Target, ClpXP protease specificity-enhancing factor from Sutterellaceae: MSRPSIKSYLVQAIWNWCTDVGLTPYVLVRVDDNCVVPQEFVEDGQIIFDISSEATHNLVFEDRELSFEARFGERALRCRVPYRNIAGMFPQEEPNKGMMFSPNSDEPDEEIKQTPPKPVFSRVK

Starting nanobody (numbered sequentially along the chain): QLQLVESGGGLVQAGGSMRLSCAASRNFGNGPVGWHRQAPGKQRELVAKITPGQIKYADSVKGRFTISRDNTKNTVYLQMNSLKVEDTAVYYCAALIVSDLKWYWGQGTQVTVSS

A model of the two together, with the target as the first chain:
């Protein structure tokens, strides 16, 4: 079992603070295959979301990912964003009060067992 | 640095329409871009903002104003219909550049709605 990254705690703290003082929390996401986001709004491999309680439904800080439902035009989507894919979190109104995360700040667990050599032919996807 | 230049303001009669443009010196990126306004003796207020996929309007302009963005021209627009005397203000373009974590502001363009 891997330990959660410190980033997950920092993201939650910033969200809670924004909510407590009436600021609008924005999250910046580096998109890869592990994200569920509206792809049509991704620019240069990134997307940004207003994740305030006014803009989202059922926002959950899970062990390894942030998830929430939001509307994009006429459609709703349940977005899923691993904490390792979060590039920054800041209040829109006072962006200097937020945090940007370097790619290295999303380190996974301590050393894990090596994945087996890819027996890529028989059972892998 | 980012420079923002508004255009399209002027005098218009109540009930009329006007389109504001804001040209940026470089790409906005994926941060919020929008319009604020300040009437004489009042605080600057949000009119409309656009982040990719998410648009917000002030309640006072919903249904009358439309914000749009053209990334190929680095330009954001505000279409203003059914204008009212209360819409008279200096309109400012503003953009949050995420890599700088900083808002940039244009110099403003005057919109005057006469009855």
């Amino acid at each position: 079992m891997s330990r959660p990254s410190i980033k997950s705690y920092l993201v939650q703290a910033i969200w809670n603070w924004c909510t407590d003082v009436g600021l609008t929390p924005y999250v910046l996401v580096r998109v890869d295959d592990n994200c569920v986001v509206p792809q049509e709004f991704v620019e240069d491999g990134q997307i940004i979301f207003d994740i305030s309680s006014e803009a989202t439904h059922n926002l959950v800080f899970e062990d390894r990912e942030l998830s929430f439902e939001a509307r994009f035009g006429e459609r709703a989507l349940r977005c899923r964003v691993p904490y390792r894919n979060i590039a920054g979190m800041f209040p829109q109104e006072e962006p200097n009060k937020g945090m940007m995360f370097s790619p290295n700040s999303d380190e996974p667990d301590e050393e894990i067992k090596q994945t087996p050599p890819k027996p890529v032919f028989s059972r892998v996807k | 640095q980012l420079q923002l230049v508004e255009s399209g303001g002027g005098l218009v009669q109540a009930g009329g329409s006007m389109r504001l443009s804001c040209a940026a010196s470089r790409n906005f990126g994926n941060g919020p871009v929008g319009w604020h306004r300040q009437a004489p003796g009042k605080q600057r207020e949000l009119v409309a903002k656009i982040t990719p996929g998410q648009i917000k309007y002030a309640d006072s302009v919903k249904g009358r104003f439309t914000i749009s963005r053209d990334n190929t021209k680095n330009t954001v627009y505000l279409q203003m219909n059914s204008l009212k005397v209360e819409d008279t203000a200096v309109y400012y373009c503003a953009a949050l550049i995420v890599s700088d974590l900083k808002w940039y502001w244009g110099q403003g363009t005057q919109v005057t709605v006469s009855s």

All structures and binding outcomes below, however plausible, are computed rather than measured.

## Design 1

With K49→W + W103→H applied, binding to the target is predicted to be maintained. In CDR2, W49 keeps the lysine's hydrogen bond and packing with target Q92 but loses the bond to target Y26. In CDR3, H103 still bonds to the target's Q92 backbone and rests against its P95. These preserved contacts may explain the tie, and the starting nanobody remains the parent, the best design so far.

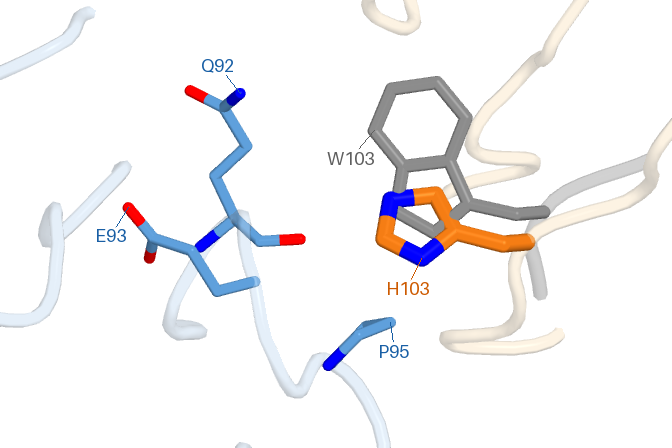
W103→H beside target Q92, E93 and P95, with the old side chain gray, the new one orange and target residues blue. These views use one predicted model apiece and draw its polar contacts as dashes; the text counts only contacts that most of the models share.

## Design 2

Predicted binding after P32→K + T51→Y is greatly reduced. In the parent, CDR1 residue P32 lies against target Y26, while CDR2 residue T51 only grazes target Y26 and I48. The variant cannot be placed reliably on the target. Crowding by the larger side chains is possible, but neither swap can be blamed alone.

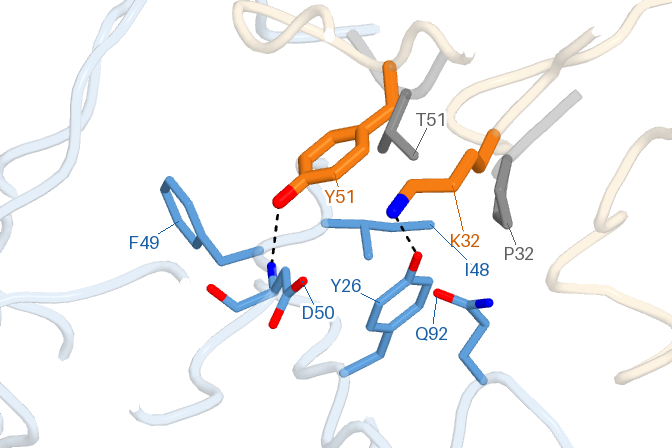
P32→K + T51→Y with target Y26, I48, F49, D50 and Q92.

## Design 3

When P32→M + V98→M is modeled, the complex is strongly destabilized. The parent sets P32 against target Y26 and CDR3 residue V98 against target L28, whereas the variant has no dependable binding geometry. Methionine keeps both sites nonpolar, which suggests that hydrophobicity alone is not enough.

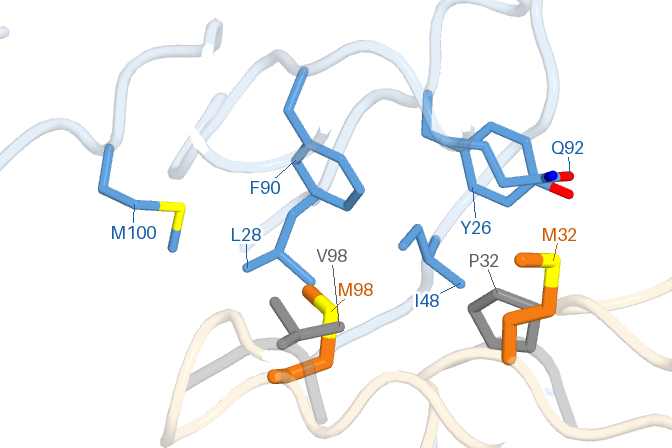
P32→M + V98→M laid onto the parent's pose, near target Y26, L28, I48 and F90.

## Design 4

The swap set P32→L + G53→R is predicted to fall far short of the parent. It replaces the proline next to target Y26 and a CDR2 glycine that skims target F41 and R71 to G73. No trustworthy pose emerges. Proline and glycine both have unusual backbone preferences, so altered loop shape is as plausible a cause as added bulk.

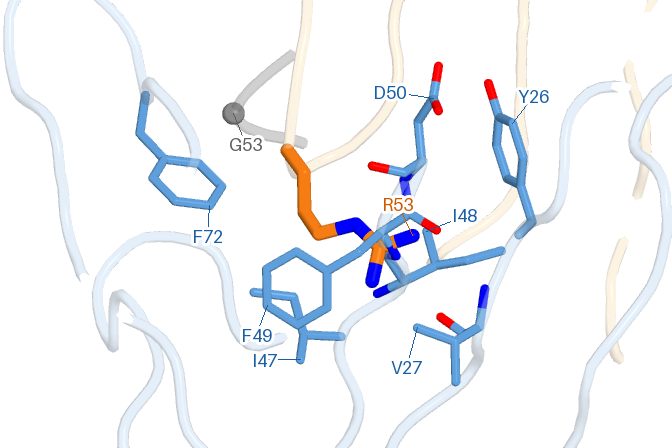
G53→R laid onto the parent's pose, near target Y26, I47, I48, F49 and F72.

## Design 5

Carrying P32→R + L96→V, the binder is expected to bind much less readily. A charged side chain replaces the proline at target Y26, and a shorter one replaces the CDR3 leucine that meets target F90 and P95. The resulting placement is too uncertain for contacts to explain the loss.

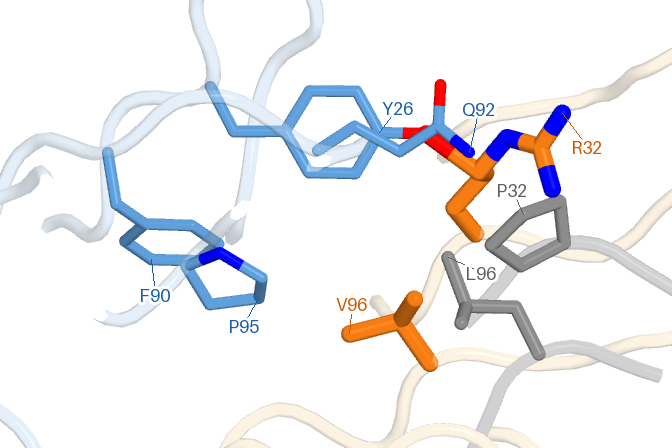
P32→R + L96→V with target Y26, F90, Q92 and P95.

## Design 6

The binder bearing G29→R is predicted to engage the target far more tightly than the parent does. The CDR1 glycine hardly reaches target E43, whereas arginine lies along it and forms a salt bridge with target D44. Nearby, binder N30 trades its hydrogen bond to target Q46 for one to target E43, and binder P32 gains target I48. Charge complementarity with this acidic loop probably helps, as may the shifted contacts. This design becomes the parent.

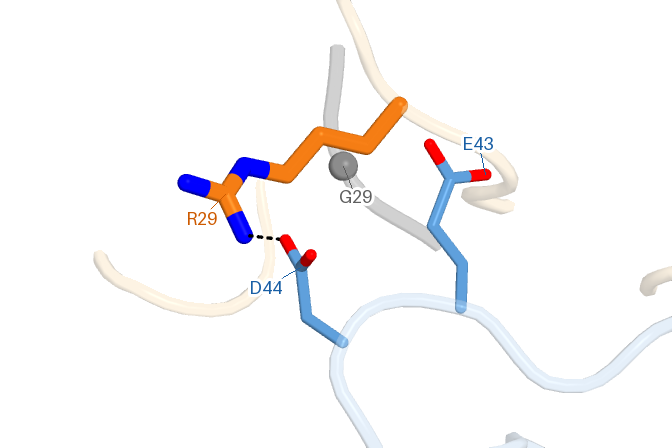
G29→R beside target E43 and D44.

## Design 7

With P52→S + D100→E applied, computed binding is enhanced. In CDR2, proline only leans on target I48, while serine hydrogen-bonds to that residue's backbone and contacts target F41 and I47. Binder position 100 makes no lasting contact as either acid, so serine is the likelier contributor, although this pair cannot establish that. Both swaps are carried forward.

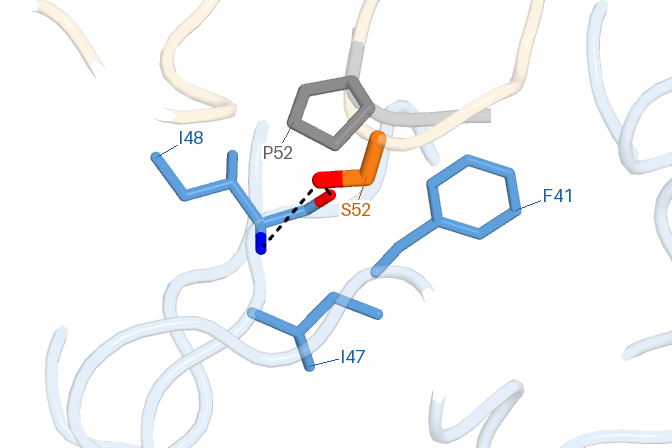
P52→S with target F41, I47 and I48.

## Design 8

Predicted binding after L96→I is essentially unchanged. Isoleucine retains the leucine's contacts with target F90 and P95 and adds target Q92. An aliphatic side chain of equal size apparently serves about as well, and the parent keeps L96.

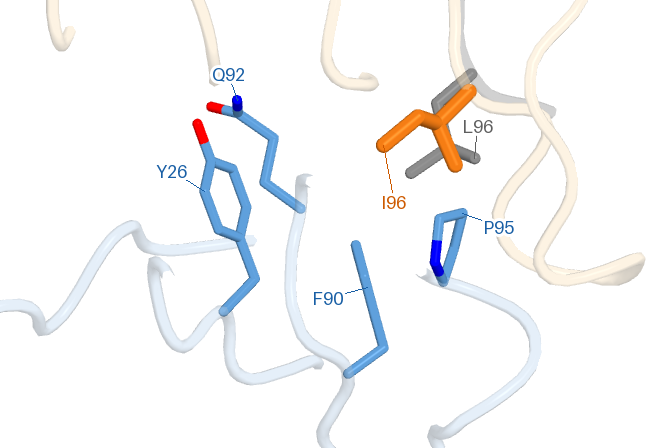
L96→I with target Y26, F90, Q92 and P95.

## Design 9

When S52→P is modeled, the complex is destabilized. Proline still touches target F41 but loses the contact with target I47 and the hydrogen bond to the target's I48 backbone. Because binder E100 stays in place, this reversal isolates position 52 and supports serine, probably through that bond, as the source of the gain in design 7. S52 is retained.

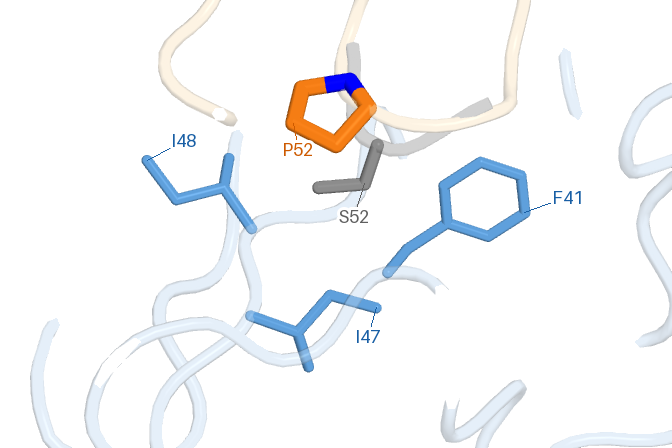
S52→P with target F41, I47 and I48.

## Design 10

The swap T51→L is predicted to roughly match the parent. Threonine hydrogen-bonds to target Y26 and contacts both it and target I48. Leucine gives up the bond but extends the packing to target F49 and D50. The two effects may cancel, and the swap is not kept.

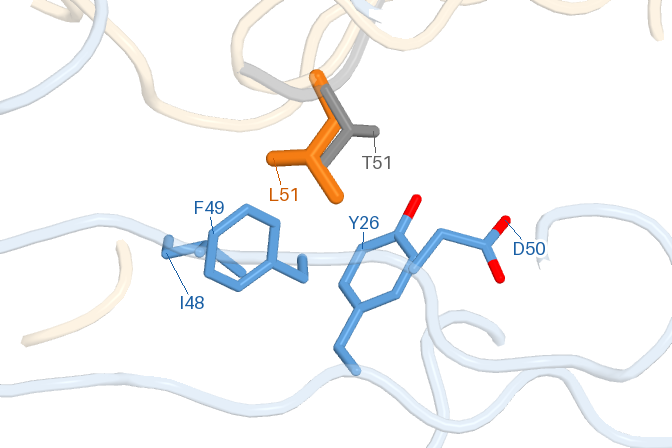
T51→L with target Y26, I48, F49 and D50.

## Design 11

Carrying R29→G + T51→V, the binder is expected to bind more readily. Glycine surrenders the salt bridges to target E43 and D44. Valine, shaped like threonine but without its hydroxyl, sits against target Y26, I48 and F49, and binder L96 gains contact with target Y26.

Since arginine helped in design 6, a reasonable inference is that valine's compact nonpolar fit outweighs its removal, though neither swap is tested alone on this parent. The salt bridges are evidently dispensable here. This design becomes the parent.

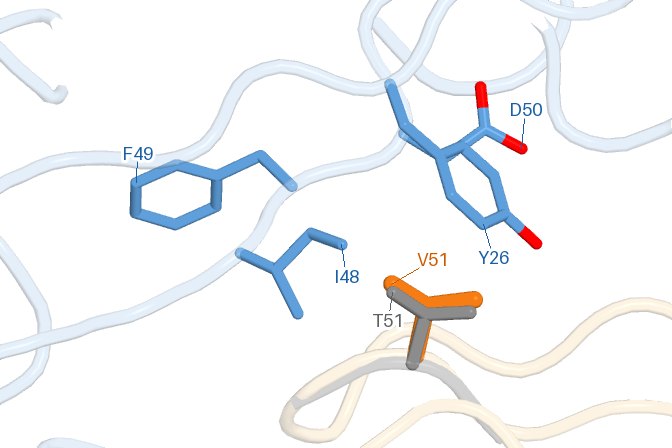
T51→V with target Y26, I48, F49 and D50.

## Design 12

The binder bearing N30→Y + G31→A is predicted to engage the target about as tightly as the parent does. In CDR1, tyrosine replaces the asparagine's hydrogen bond to the target's F41 backbone with packing against that residue. The main-chain bond from position 30 to target E43 survives, and binder position 31 stays out of steady contact. Neither swap is adopted.

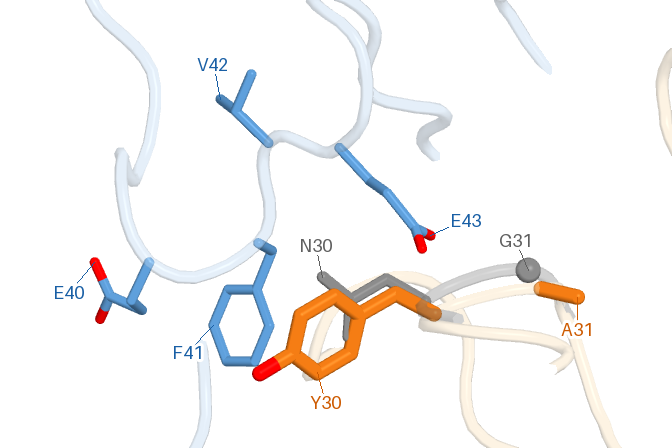
N30→Y + G31→A with target E40, F41, V42 and E43.

## Design 13

With L96→K applied, computed binding is sharply reduced. Leucine lies against the target's aromatic Y26 and F90, while lysine meets target I48 and F90. Binder V98 also loses target L28, and binder L101 loses target F90. A charge on this hydrophobic strand surface is probably costly to bury and appears to unsettle the neighboring CDR3 packing.

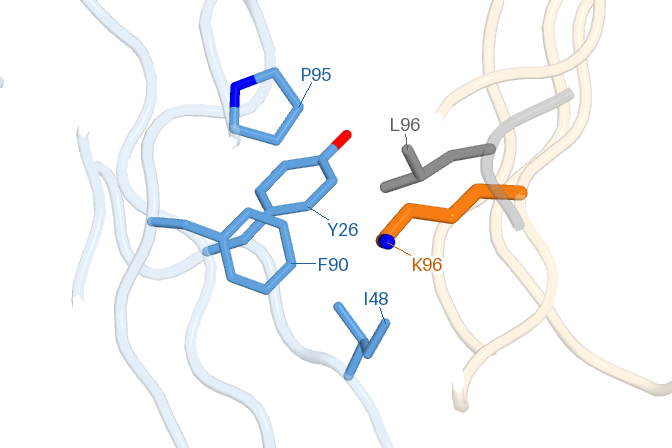
L96→K with target Y26, I48, F90 and P95.

## Design 14

Predicted binding after N30→Y + L96→A is greatly reduced. Binder Y30 rests on target F41 without the main-chain bond to target E43, and alanine makes none of the leucine's contacts with target Y26 and F90. Tyrosine was tolerated in design 12, so suspicion falls mainly on the truncated side chain at 96, though it is not isolated.

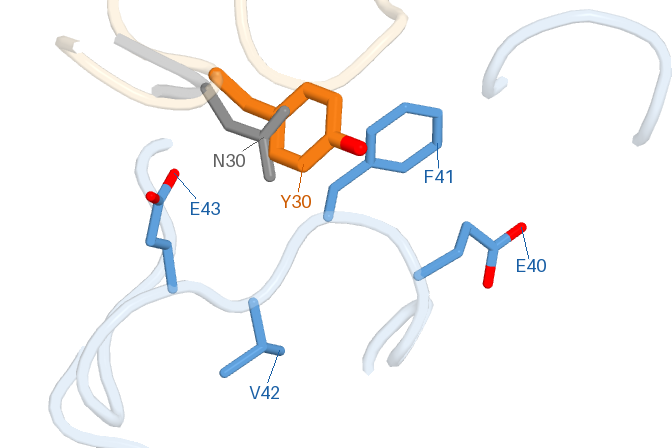
N30→Y with target E40, F41, V42 and E43.

## Design 15

When N27→I + L101→V is modeled, the complex is largely unaffected. CDR1 position 27 loses only a glancing contact with target E43. In CDR3, valine keeps target F90 and M100 but no longer reaches target P95. The remaining hydrophobic contacts seem sufficient, and the parent stands.

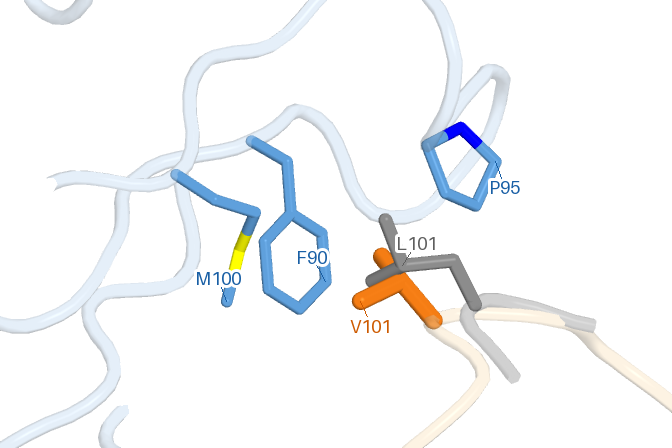
L101→V with target F90, P95 and M100.

## Design 16

The swap K56→N is predicted to stand level with the parent. This CDR2 lysine just brushes target E54, and asparagine makes similarly faint contact with target D50, E54 and A55. The position appears peripheral, and K56 stays.

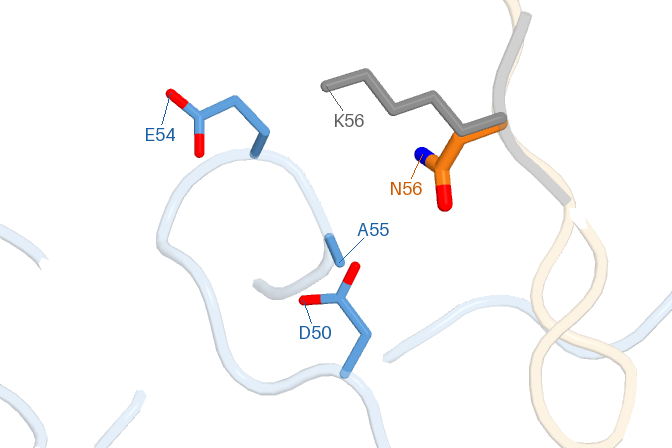
K56→N with target D50, E54 and A55.

## Design 17

Carrying N27→F + L96→T, the binder is expected to bind much less readily. Phenylalanine gains packing against target E43, while threonine keeps target F90 but loses target Y26. A smaller, more polar residue at 96 is the likelier cause, in line with designs 13 and 14, although a cost from binder F27 cannot be excluded.

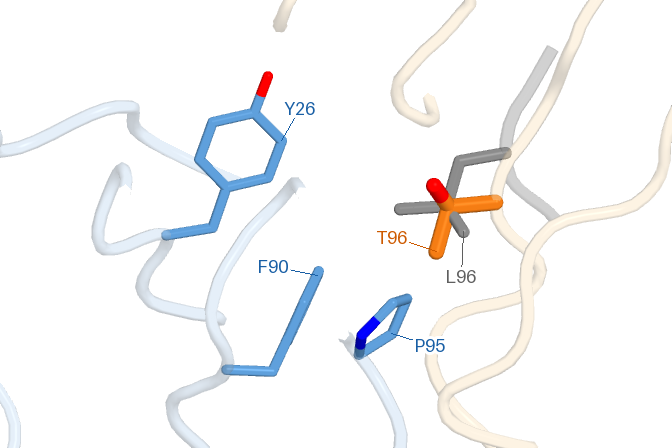
L96→T with target Y26, F90 and P95.

## Design 18

The binder bearing F28→L is predicted to engage the target about as tightly as the parent does. Neither residue at this CDR1 position makes persistent contact with the target, which is consistent with the neutral result. The parent is retained.

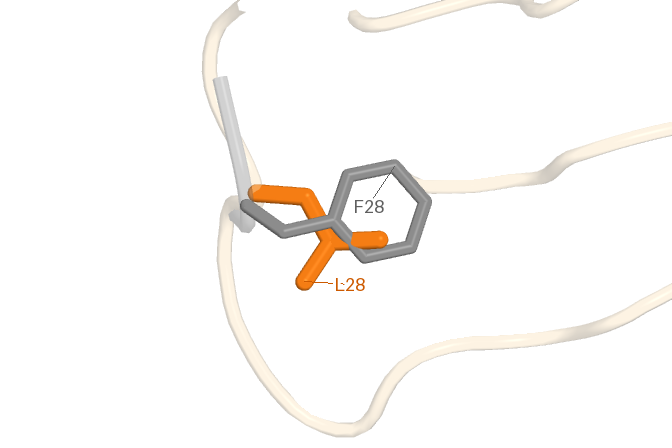
F28→L, with no target residue near enough to be drawn.

## What the predictions favor

The best design overall is design 11, which differs from the start by T51→V + P52→S + D100→E and is predicted, with a confidently modeled interface, to bind far better.

Final sequence: QLQLVESGGGLVQAGGSMRLSCAASRNFGNGPVGWHRQAPGKQRELVAKIVSGQIKYADSVKGRFTISRDNTKNTVYLQMNSLKVEDTAVYYCAALIVSELKWYWGQGTQVTVSS

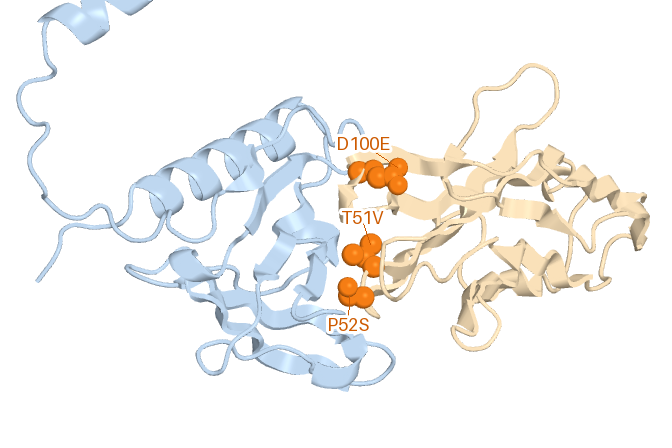
The whole final complex, with the target pale blue, the binder pale orange and side chains that differ from the start as orange spheres.

The predictions favor a binder that covers the target's hydrophobic strand residues Y26, L28, I48, F49 and F90 with well-fitted nonpolar side chains. Binder position 96 does best with leucine or isoleucine, supported by V98 on target L28 and by leucine or valine at 101 on target F90 and M100. Binder P32 and V51 share target Y26 and I48.

Around this patch, the favored hydrogen bonds go largely to the target's backbone: from binder S52 to target I48, and likewise from N30 to F41, G53 to G73, Q54 to D50 and W103 to Q92. Binder K49 adds a salt bridge with target D50. Arginine at binder position 29 can exploit the target's acidic E43 and D44 but is not required, and the swaps tried at binder positions 28 and 56 make little difference.

The predictions argue against proline at binder position 52 and lysine at 96, and probably against small or polar residues at 96 as well. They also favor leaving P32 in place, since every design that replaces it loses a reliable pose, although always alongside a second swap.